Researcher: A leucine on one of the target's helices meets a cluster of aromatic side chains from our nanobody. The target is an alkyl hydroperoxide reductase from Ideonella.

Target sequence: MPQSFTSFAKAMPTFFRASSETLLSRRVWAQACAAWACGTASLQPSWAAASAPPSHMVWPQRLELLDMPPMGAQSFQTMPTVLVFFSIACPYCRRHNQRLNKLALQNSGRLRVLGAASDTDTGALRHYRDSQGLAFPIAAGAHALREQVTPRRVIPFTAVIARDGKFNERIPGEMTEEDILGLARWASTGDQQ

Starting nanobody: QVQLVESGGGLVQAGGSLRLSCAASGYTDSISFMGWYRQAPGKERELVAGIALPYDITYYADSVKGRFTISRDNAKNTVYLQMNSLKPEDTAVYYCAAQLYKNPGQFYWGQGTQVTVSS

Folding the sequences together gives this model.
Amino acid sequence: MPQSFTSFAKAMPTFFRASSETLLSRRVWAQACAAWACGTASLQPSWAAASAPPSHMVWPQRLELLDMPPMGAQSFQTMPTVLVFFSIACPYCRRHNQRLNKLALQNSGRLRVLGAASDTDTGALRHYRDSQGLAFPIAAGAHALREQVTPRRVIPFTAVIARDGKFNERIPGEMTEEDILGLARWASTGDQQ
Amino acid sequence: QVQLVESGGGLVQAGGSLRLSCAASGYTDSISFMGWYRQAPGKERELVAGIALPYDITYYADSVKGRFTISRDNAKNTVYLQMNSLKPEDTAVYYCAAQLYKNPGQFYWGQGTQVTVSS
């Protein structure tokens, strides 16, 4: 999964992402090699836990949405989806969501933006949506969707998912406007009037 | 069902002005966004300007910032696009669009109005 180089420096101010990507397991490899060769059990869990994330999203049969009818899994086949994980309290998410809103408004009918909020208070989410002018659908309390997308806890987190469920992008952290608007390259083509 | 009726298009010389209007009727209490899109021959439809309800938060394409102004008449569910300093590149069919709170990402479209800017 390529990360946008432009968004890397603008990710949330947490160092967990950098430290887990660059330093993990390297300091252990010398002793782990001996364990691998001998099959010592203490190292089995670490490489088994590095299993690849799924290549395809399995959408829930019913996804509840703020102030609209729920979506079924089949609905996601009509166009690609840009899925963003956020919370109301996240200031980096606020800017990121504004940029995604511009993407959604520019690509209506060709690319769906879907907000997966960790927040469960639908009244607070409605106020957030309305005060920010967000035009894309929002799922409240939607942390379960994250399990297929990333083990990282960083927000905002953006995934681009094709009509057939294929993950085309998994992008941690706040993205620049240029990078977000560039996600239009994944939009459906044709005469969508 | 929301119905959108555009008016105000026409032929104008470069540097001139036009004002487009879009009147919404039908189930208008649930409108969350109204906007203007345009499509020139051989090009994809693009957002020109939009206004998100209820706080009237506005959006503009970079190509029209400072020249075009979107506004809304609260009493009539009508949006206006004031187009100043028009350029030949602004020539297109202009469409009004509306989105409902209950159907995010799904737009209702008007028939379109032609704007032609002669050099």
């Amino acid at each position: 999964m390529p990360q946008s180089f432009t968004s890397f420096a603008k990710a949330m101010p947490t160092f967990f992402r950098a430290s887990s990507e660059t330093l993990l397991s390297r300091r252990v490899w010398a002793q782990a090699c001996a364990a691998w060769a001998c099959g010592t059990a203490s190292l089995q869990p670490s490489w088994a836990a590095a299993s690849a994330p799924p290549s395809h999203m399995v959408w829930p049969q019913r996804l509840e949405l703020l102030d609209m009818p729920p979506m079924g899994a089949q609905s996601f086949q009509t166009m690609p989806t840009v899925l963003v994980f956020f919370s109301i309290a996240c200031p980096y998410c606020r800017r990121h969501n504004q940029r995604l809103n511009k993407l959604a408004l520019q690509n209506s009918g060709r690319l769906r933006v879907l907000g997966a909020a960790s927040d469960t208070d639908t009244g607070a989410l409605r106020h957030y949506r309305d005060s920010q002018g967000l035009a894309f659908p929002i799922a409240a309390g939607a942390h379960a969707l994250r399990e297929q997308v990333t083990p990282r806890r960083v927000i905002p987190f953006t995934a681009v998912i094709a009509r057939d469920g294929k993950f085309n992008e998994r992008i941690p952290g706040e993205m620049t406007e240029e990078d977000i608007l560039g996600l239009a390259r994944w939009a459906s083509t044709g005469d969508q009037q | 069902q929301v119905q959108l009726v555009e008016s105000g298009g026409g032929l104008v010389q470069a540097g001139g002005s036009l004002r487009l209007s879009c009147a919404a009727s039908g189930y208008t209490d649930s409108i969350s966004f109204m906007g203007w899109y345009r499509q020139a021959p051989g090009k994809e439809r693009e957002l020109v300007a939009g206004i998100a309800l209820p706080y009237d938060i506005t959006y503009y394409a970079d190509s029209v910032k400072g020249r075009f102004t979107i506004s809304r008449d609260n009493a009539k569910n009508t949006v206006y696009l004031q187009m100043n300093s028009l350029k030949p590149e602004d020539t297109a069919v202009y469409y009004c669009a509306a989105q409902l709170y209950k159907n995010p990402g799904q737009f209702y479209w008007g028939q379109g109005t032609q704007v032609t800017v002669s050099s």

Modeller: That is the target's Leu105, met by the binder's Phe33, Tyr37 and Tyr59, numbering sequentially along each chain. Every structure and binding effect here is computed, not measured.

Researcher: Take Tyr59Gly, Lys102Tyr and Pro104Tyr. In CDR2, Tyr59 touches the target's Leu105 and hydrogen-bonds to its Asn101 and Gly133 backbone. In CDR3, Lys102 grazes target residues 67–69, and Pro104 rests on the target's Met68 and Pro137. Does this improve or spoil binding?

Modeller: It is predicted to spoil it badly, leaving no reliable pose. Losing Tyr59's ring may contribute, but the changes cannot be separated.

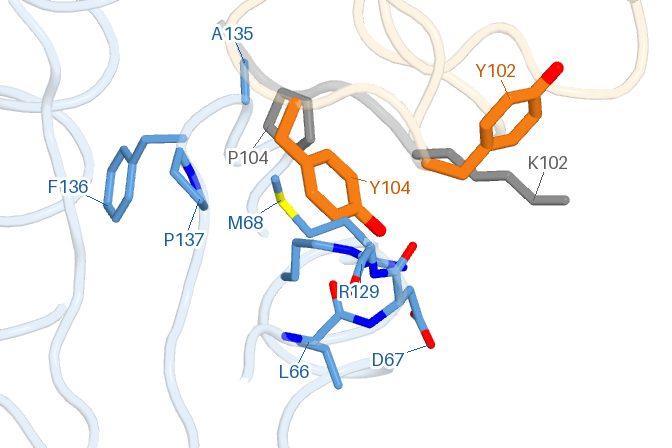
Pro104Tyr and Lys102Tyr overlaid on the earlier pose near target Met68 and Pro137, with old side chains gray, new ones orange and target residues blue. These views use one predicted model apiece and draw its polar contacts as dashes; only those that persist from model to model count as bonds in the text.

Researcher: Do Pro104Leu, Gly105Lys and Phe107Trp weaken or strengthen the association? Besides Pro104's contacts, Gly105's backbone hydrogen-bonds to the target's Ser108, which Phe107 also touches.

Modeller: They weaken it sharply in the prediction, and the placement is uncertain. Extra bulk around Ser108 is a possible cause.

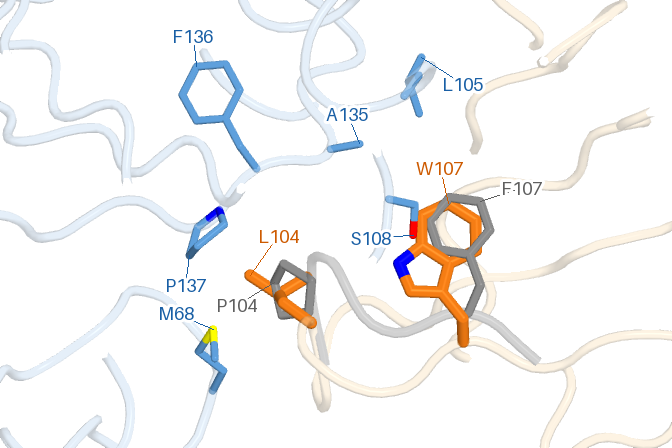
Pro104Leu and Phe107Trp overlaid on the earlier pose near target Met68, Ser108 and Pro137.

Researcher: Up, down or flat for Tyr55Gly with Tyr59Phe? CDR2's Tyr55 lies against the target's Asp130 and Ser131, while Tyr59 bonds to Asn101 and Gly133.

Modeller: Predicted binding goes down. Gly55 makes no lasting contact, and Phe59 only leans on Gly133. The binder's Lys102 gains target Pro69, but its Leu47 leaves Gln106. Uncovering Asp130 and Ser131 may be the cost.

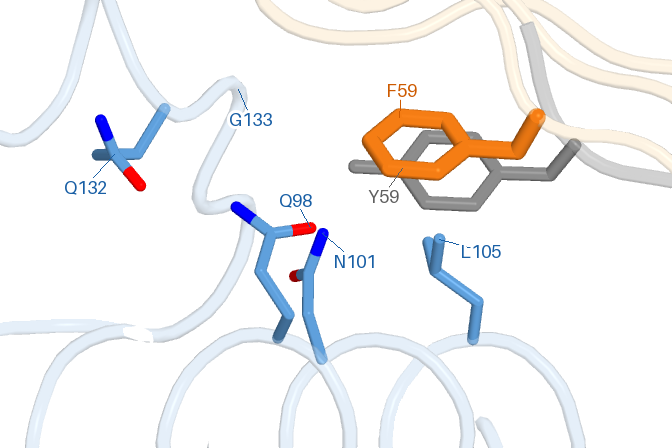
Tyr59Phe near target Asn101, Leu105 and Gly133.

Researcher: Does Tyr55Ser with Lys102Arg push affinity up or down? They replace the ring on Asp130 and Ser131 and the lysine skimming target residues 67–69.

Modeller: Neither direction, the prediction suggests. Ser55 brushes Asp130, Ser131 and Gly133, and Arg102 skims the same loop. The ring seems dispensable when a small polar side chain remains.

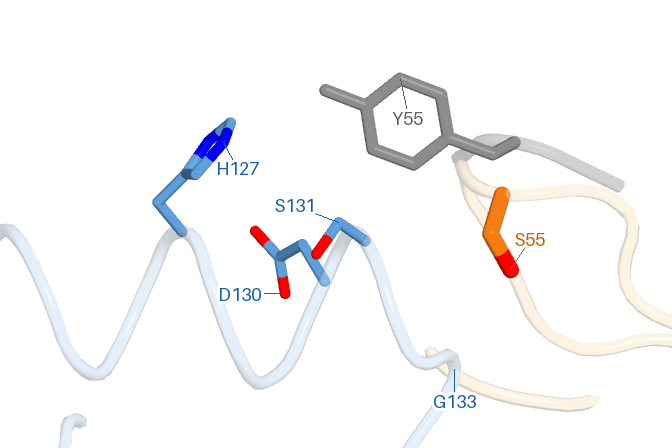
Tyr55Ser near target Asp130, Ser131 and Gly133.

Researcher: Does a candidate with Pro54Asn, Ile57Leu and Lys102His hold on more tightly? CDR2's Pro54 and Ile57 touch the target's Asp130 and Gly133 respectively; Lys102 hardly engages.

Modeller: Seemingly not; its modelled grip loosens greatly, with no dependable pose. Replacing a rigid proline and a beta-branched residue might unsettle CDR2.

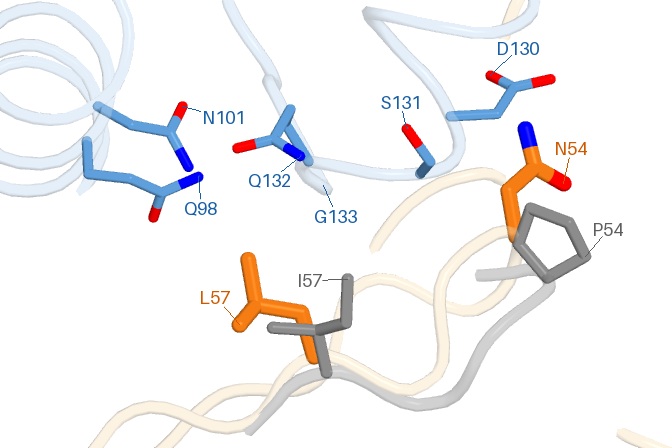
Ile57Leu and Pro54Asn overlaid on the earlier pose near target Asp130 and Gly133.

Researcher: Does Phe33Tyr with Tyr55Ser improve or spoil binding? CDR1's Phe33 sits on the target's Leu105, and Tyr55 on Asp130 and Ser131.

Modeller: It is predicted to do neither. Tyr33 still covers Leu105, probably because the ring survives, and Ser55 makes glancing contact. The binder's Tyr59 and Tyr60 gain hydrogen bonds to target Gln98 and Lys102, but its Pro54 leaves Asp130 and its Asp62 nears the like-charged Glu177.

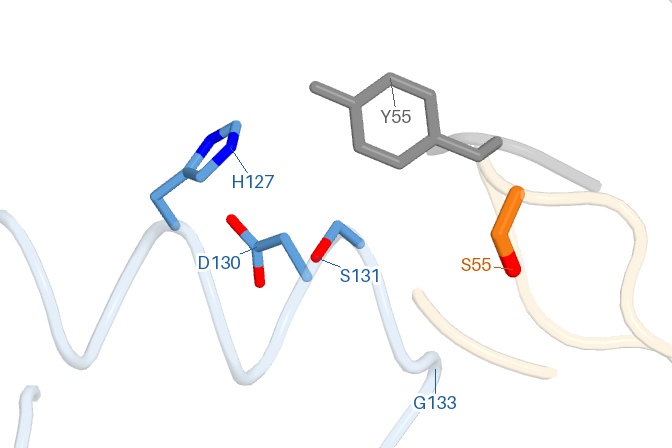
Tyr55Ser beside target His127, Asp130 and Ser131.

Researcher: Do Tyr55His and Lys102Met weaken or strengthen the association? Again, the old residues cover Asp130 and Ser131 and graze the Met68 loop.

Modeller: They weaken it, by prediction, and the pose is doubtful. Histidine may fit poorly, or the lysine's charge may matter; no contacts settle it.

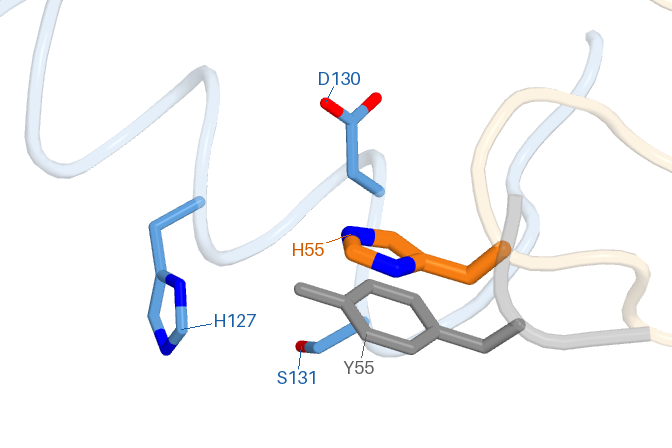
Tyr55His near target His127, Asp130 and Ser131.

Researcher: Up, down or flat for Ala52Glu, Tyr101Arg and Pro104Asn? CDR2's Ala52 touches target Gly133, CDR3's Tyr101 lies on Arg129, and Pro104 on Met68 and Pro137.

Modeller: Far down in the prediction, without a trustworthy pose. Glutamate may crowd Gly133, or asparagine may suit that nonpolar patch poorly.

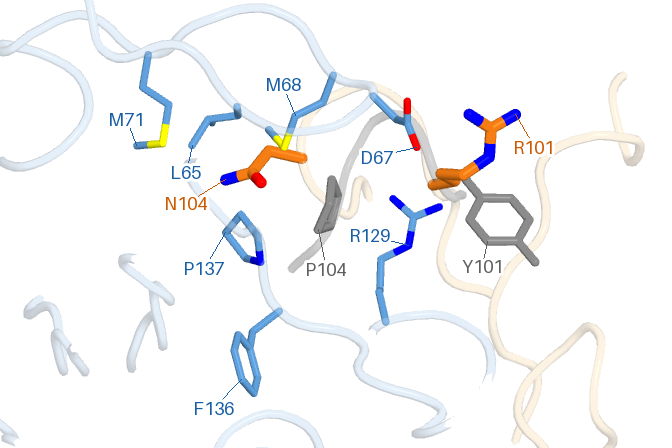
Pro104Asn and Tyr101Arg overlaid on the earlier pose near target Met68, Arg129 and Pro137.

Researcher: Which way do Pro54Ala and Tyr101Leu push affinity? The old residues meet the target's Asp130 and Arg129 respectively.

Modeller: Down, as computed. Ala54 keeps Asp130 and Leu101 touches Asp67 and Arg129, while the binder's Glu44 loses its salt bridge to target Arg110. A purely nonpolar side chain may be a poor match for those charged neighbours.

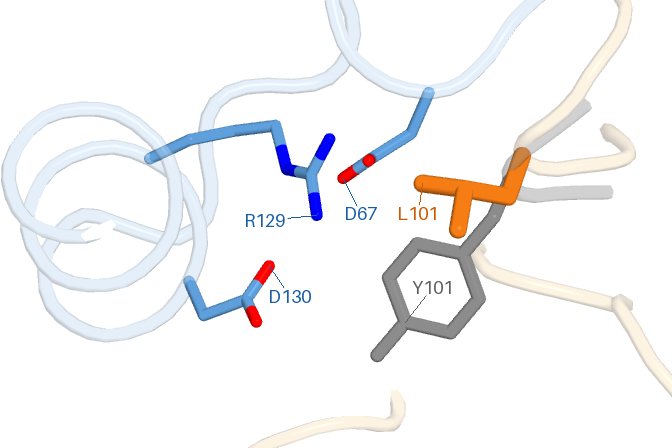
Tyr101Leu near target Asp67, Arg129 and Asp130.

Researcher: Does Phe33Leu with Tyr55Arg hold on more tightly? This replaces the rings on target Leu105 and on Asp130 and Ser131.

Modeller: Seemingly not; the predicted grip loosens and no clear pose emerges. Leucine may cover Leu105 less well, though the arginine could equally be responsible.

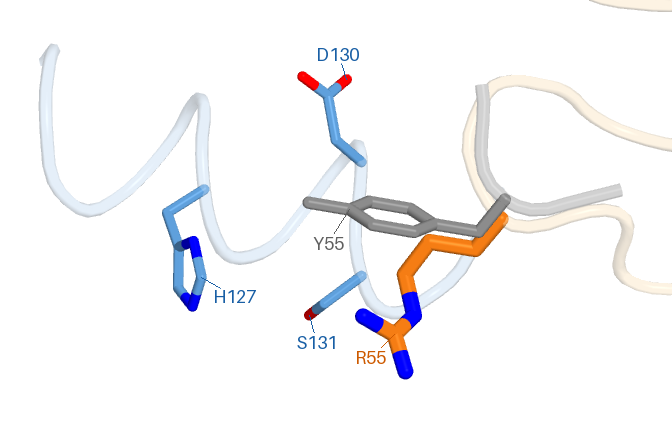
Tyr55Arg near target His127, Asp130 and Ser131.

Researcher: Do Phe33Glu, Tyr59Ser and Phe107Tyr improve or spoil binding? Phe33 and Tyr59 both contact the target's Leu105, and Phe107 its Ser108.

Modeller: They are expected to spoil it severely, and the pose is unresolved. Plausibly, swapping rings for polar groups strips Leu105 of hydrophobic cover.

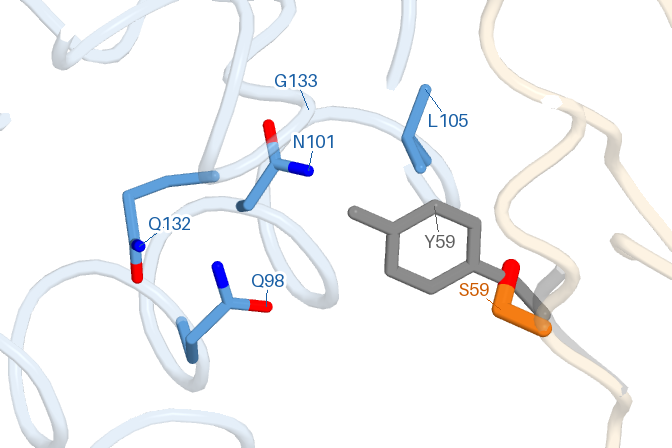
Tyr59Ser overlaid on the earlier pose near target Asn101, Leu105 and Gly133.

Researcher: Do Lys102Arg and Pro104Leu weaken or strengthen the association? Lys102 skims target residues 67–69, and Pro104 rests on Met68 and Pro137.

Modeller: They strengthen it greatly in the prediction, and this candidate replaces the starting design as the running best. Arg102 still only skims, but Leu104 adds Ala135 and Phe136 to the proline's contacts. Fuller hydrophobic packing is the likely reason, though neither change appears alone. The earlier setback involving Pro104Leu then probably reflects its companions.

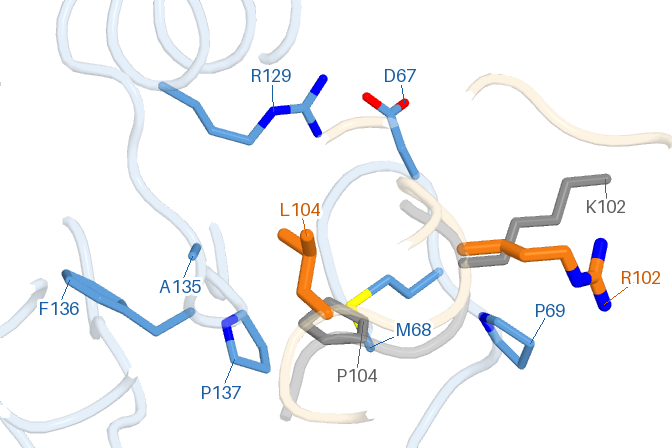
Pro104Leu and Lys102Arg near target Met68, Ala135, Phe136 and Pro137.

Researcher: On that background, up, down or flat for Ser32Ala with Tyr55Gly? CDR1's Ser32 has no persistent target contact; Tyr55 covers Asp130 and Ser131.

Modeller: Steeply down, by prediction. Neither new residue holds a contact, although the binder's Tyr37 settles on Leu105 and its Tyr59 bonds to Gln98. Glycine may both remove packing and make CDR2 too flexible, which serine would do less.

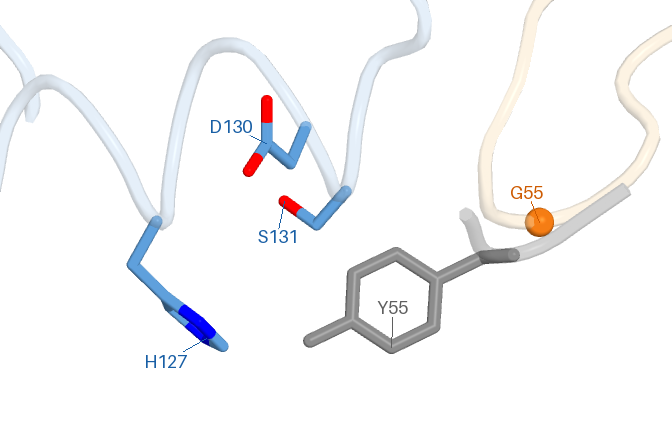
Tyr55Gly near target His127, Asp130 and Ser131.

Researcher: Do Tyr101Arg, Asn103Arg and Phe107Asn push affinity up or down? These CDR3 residues respectively lie on target Arg129, brush Met68 and touch Ser108.

Modeller: Up, the prediction says, making this the running best. Arg101 stays against the like-charged Arg129 but forms a salt bridge with Asp130. Arg103 only brushes Met68, while Asn107 touches Ser108 and adds a backbone hydrogen bond to it. The binder's Tyr37 and Arg102 also gain packing on Leu105 and Pro69. The new polar bonds may explain the gain, but Tyr101Arg also appears in an earlier losing candidate, so context matters.

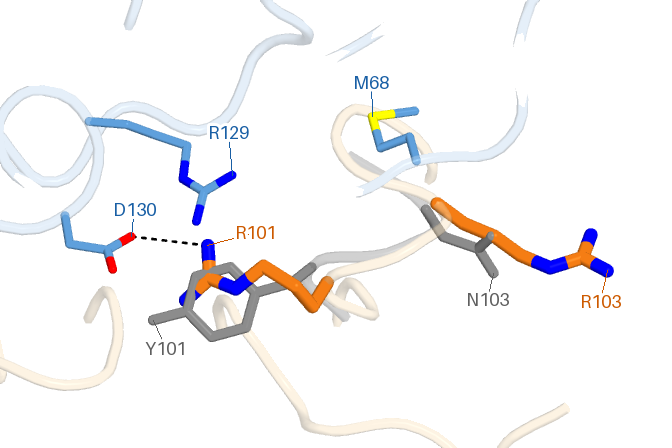
Tyr101Arg and Asn103Arg near target Met68, Arg129 and Asp130.

Researcher: Does adding Ile57Val and Tyr59Phe tighten the hold? Ile57 touches target Gly133, and Tyr59 now hydrogen-bonds to Asn101 and the backbone of Gln132 and Gly133.

Modeller: Seemingly not; the modelled grip stays similar, so the running best stands. Val57 touches Gln132 and Gly133, while Phe59 loses the hydrogen bonds but rests on Gly133. The binder's Tyr55 and Arg101 pick up His127 and Asp67. New packing may offset the lost hydroxyl.

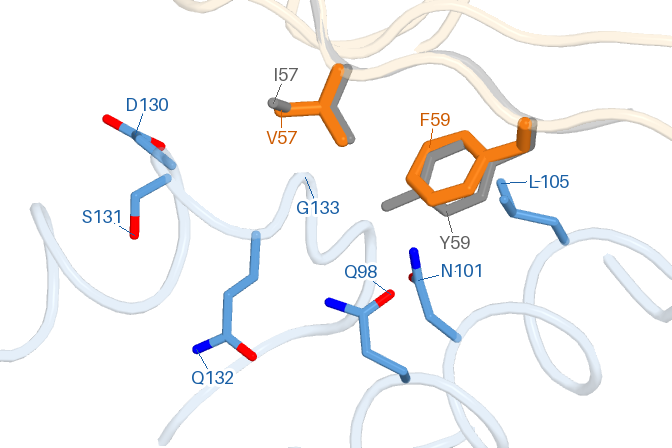
Tyr59Phe and Ile57Val near target Asn101, Gln132 and Gly133.

Researcher: Which design is best overall?

Modeller: The one carrying Tyr101Arg, Lys102Arg, Asn103Arg, Pro104Leu and Phe107Asn, all in CDR3. It is predicted to bind far better than the start, with a confidently modelled interface.

Final sequence: QVQLVESGGGLVQAGGSLRLSCAASGYTDSISFMGWYRQAPGKERELVAGIALPYDITYYADSVKGRFTISRDNAKNTVYLQMNSLKPEDTAVYYCAAQLRRRLGQNYWGQGTQVTVSS

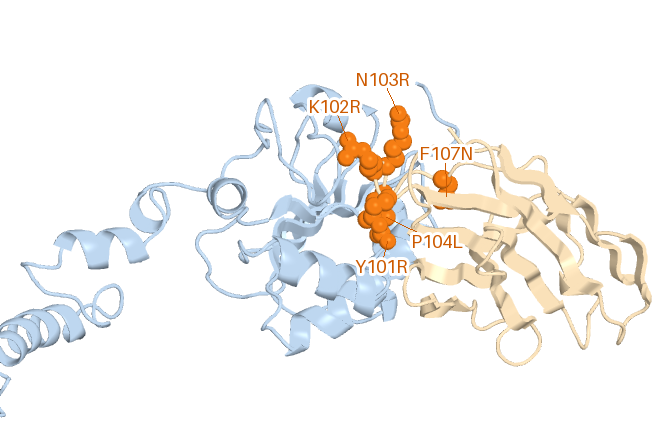
The final complex, with the target pale blue, the binder pale orange and side chains differing from the start as orange spheres.

Researcher: What does this target want from a binder?

Modeller: The predictions favor leucine at binder position 104, against the target's nonpolar Met68, Ala135, Phe136 and Pro137. They favor rings at 33 and 37 around target Leu105, and another at 59 beside Gly133, where the hydroxyl seems optional. In CDR3 they favor arginine at 101 reaching Asp130, with Gly105 and Asn107 offering backbone bonds to Ser108; the arginines at 102 and 103 come along without separate evidence. In CDR2, they favor keeping Ala52 and Pro54, with isoleucine or valine at 57 and tyrosine or serine at 55.

They argue against glycine at 55, losing the rings at 33 or 59, and long charged side chains at 52 or 105. Since every candidate combines changes, each of these preferences remains an inference.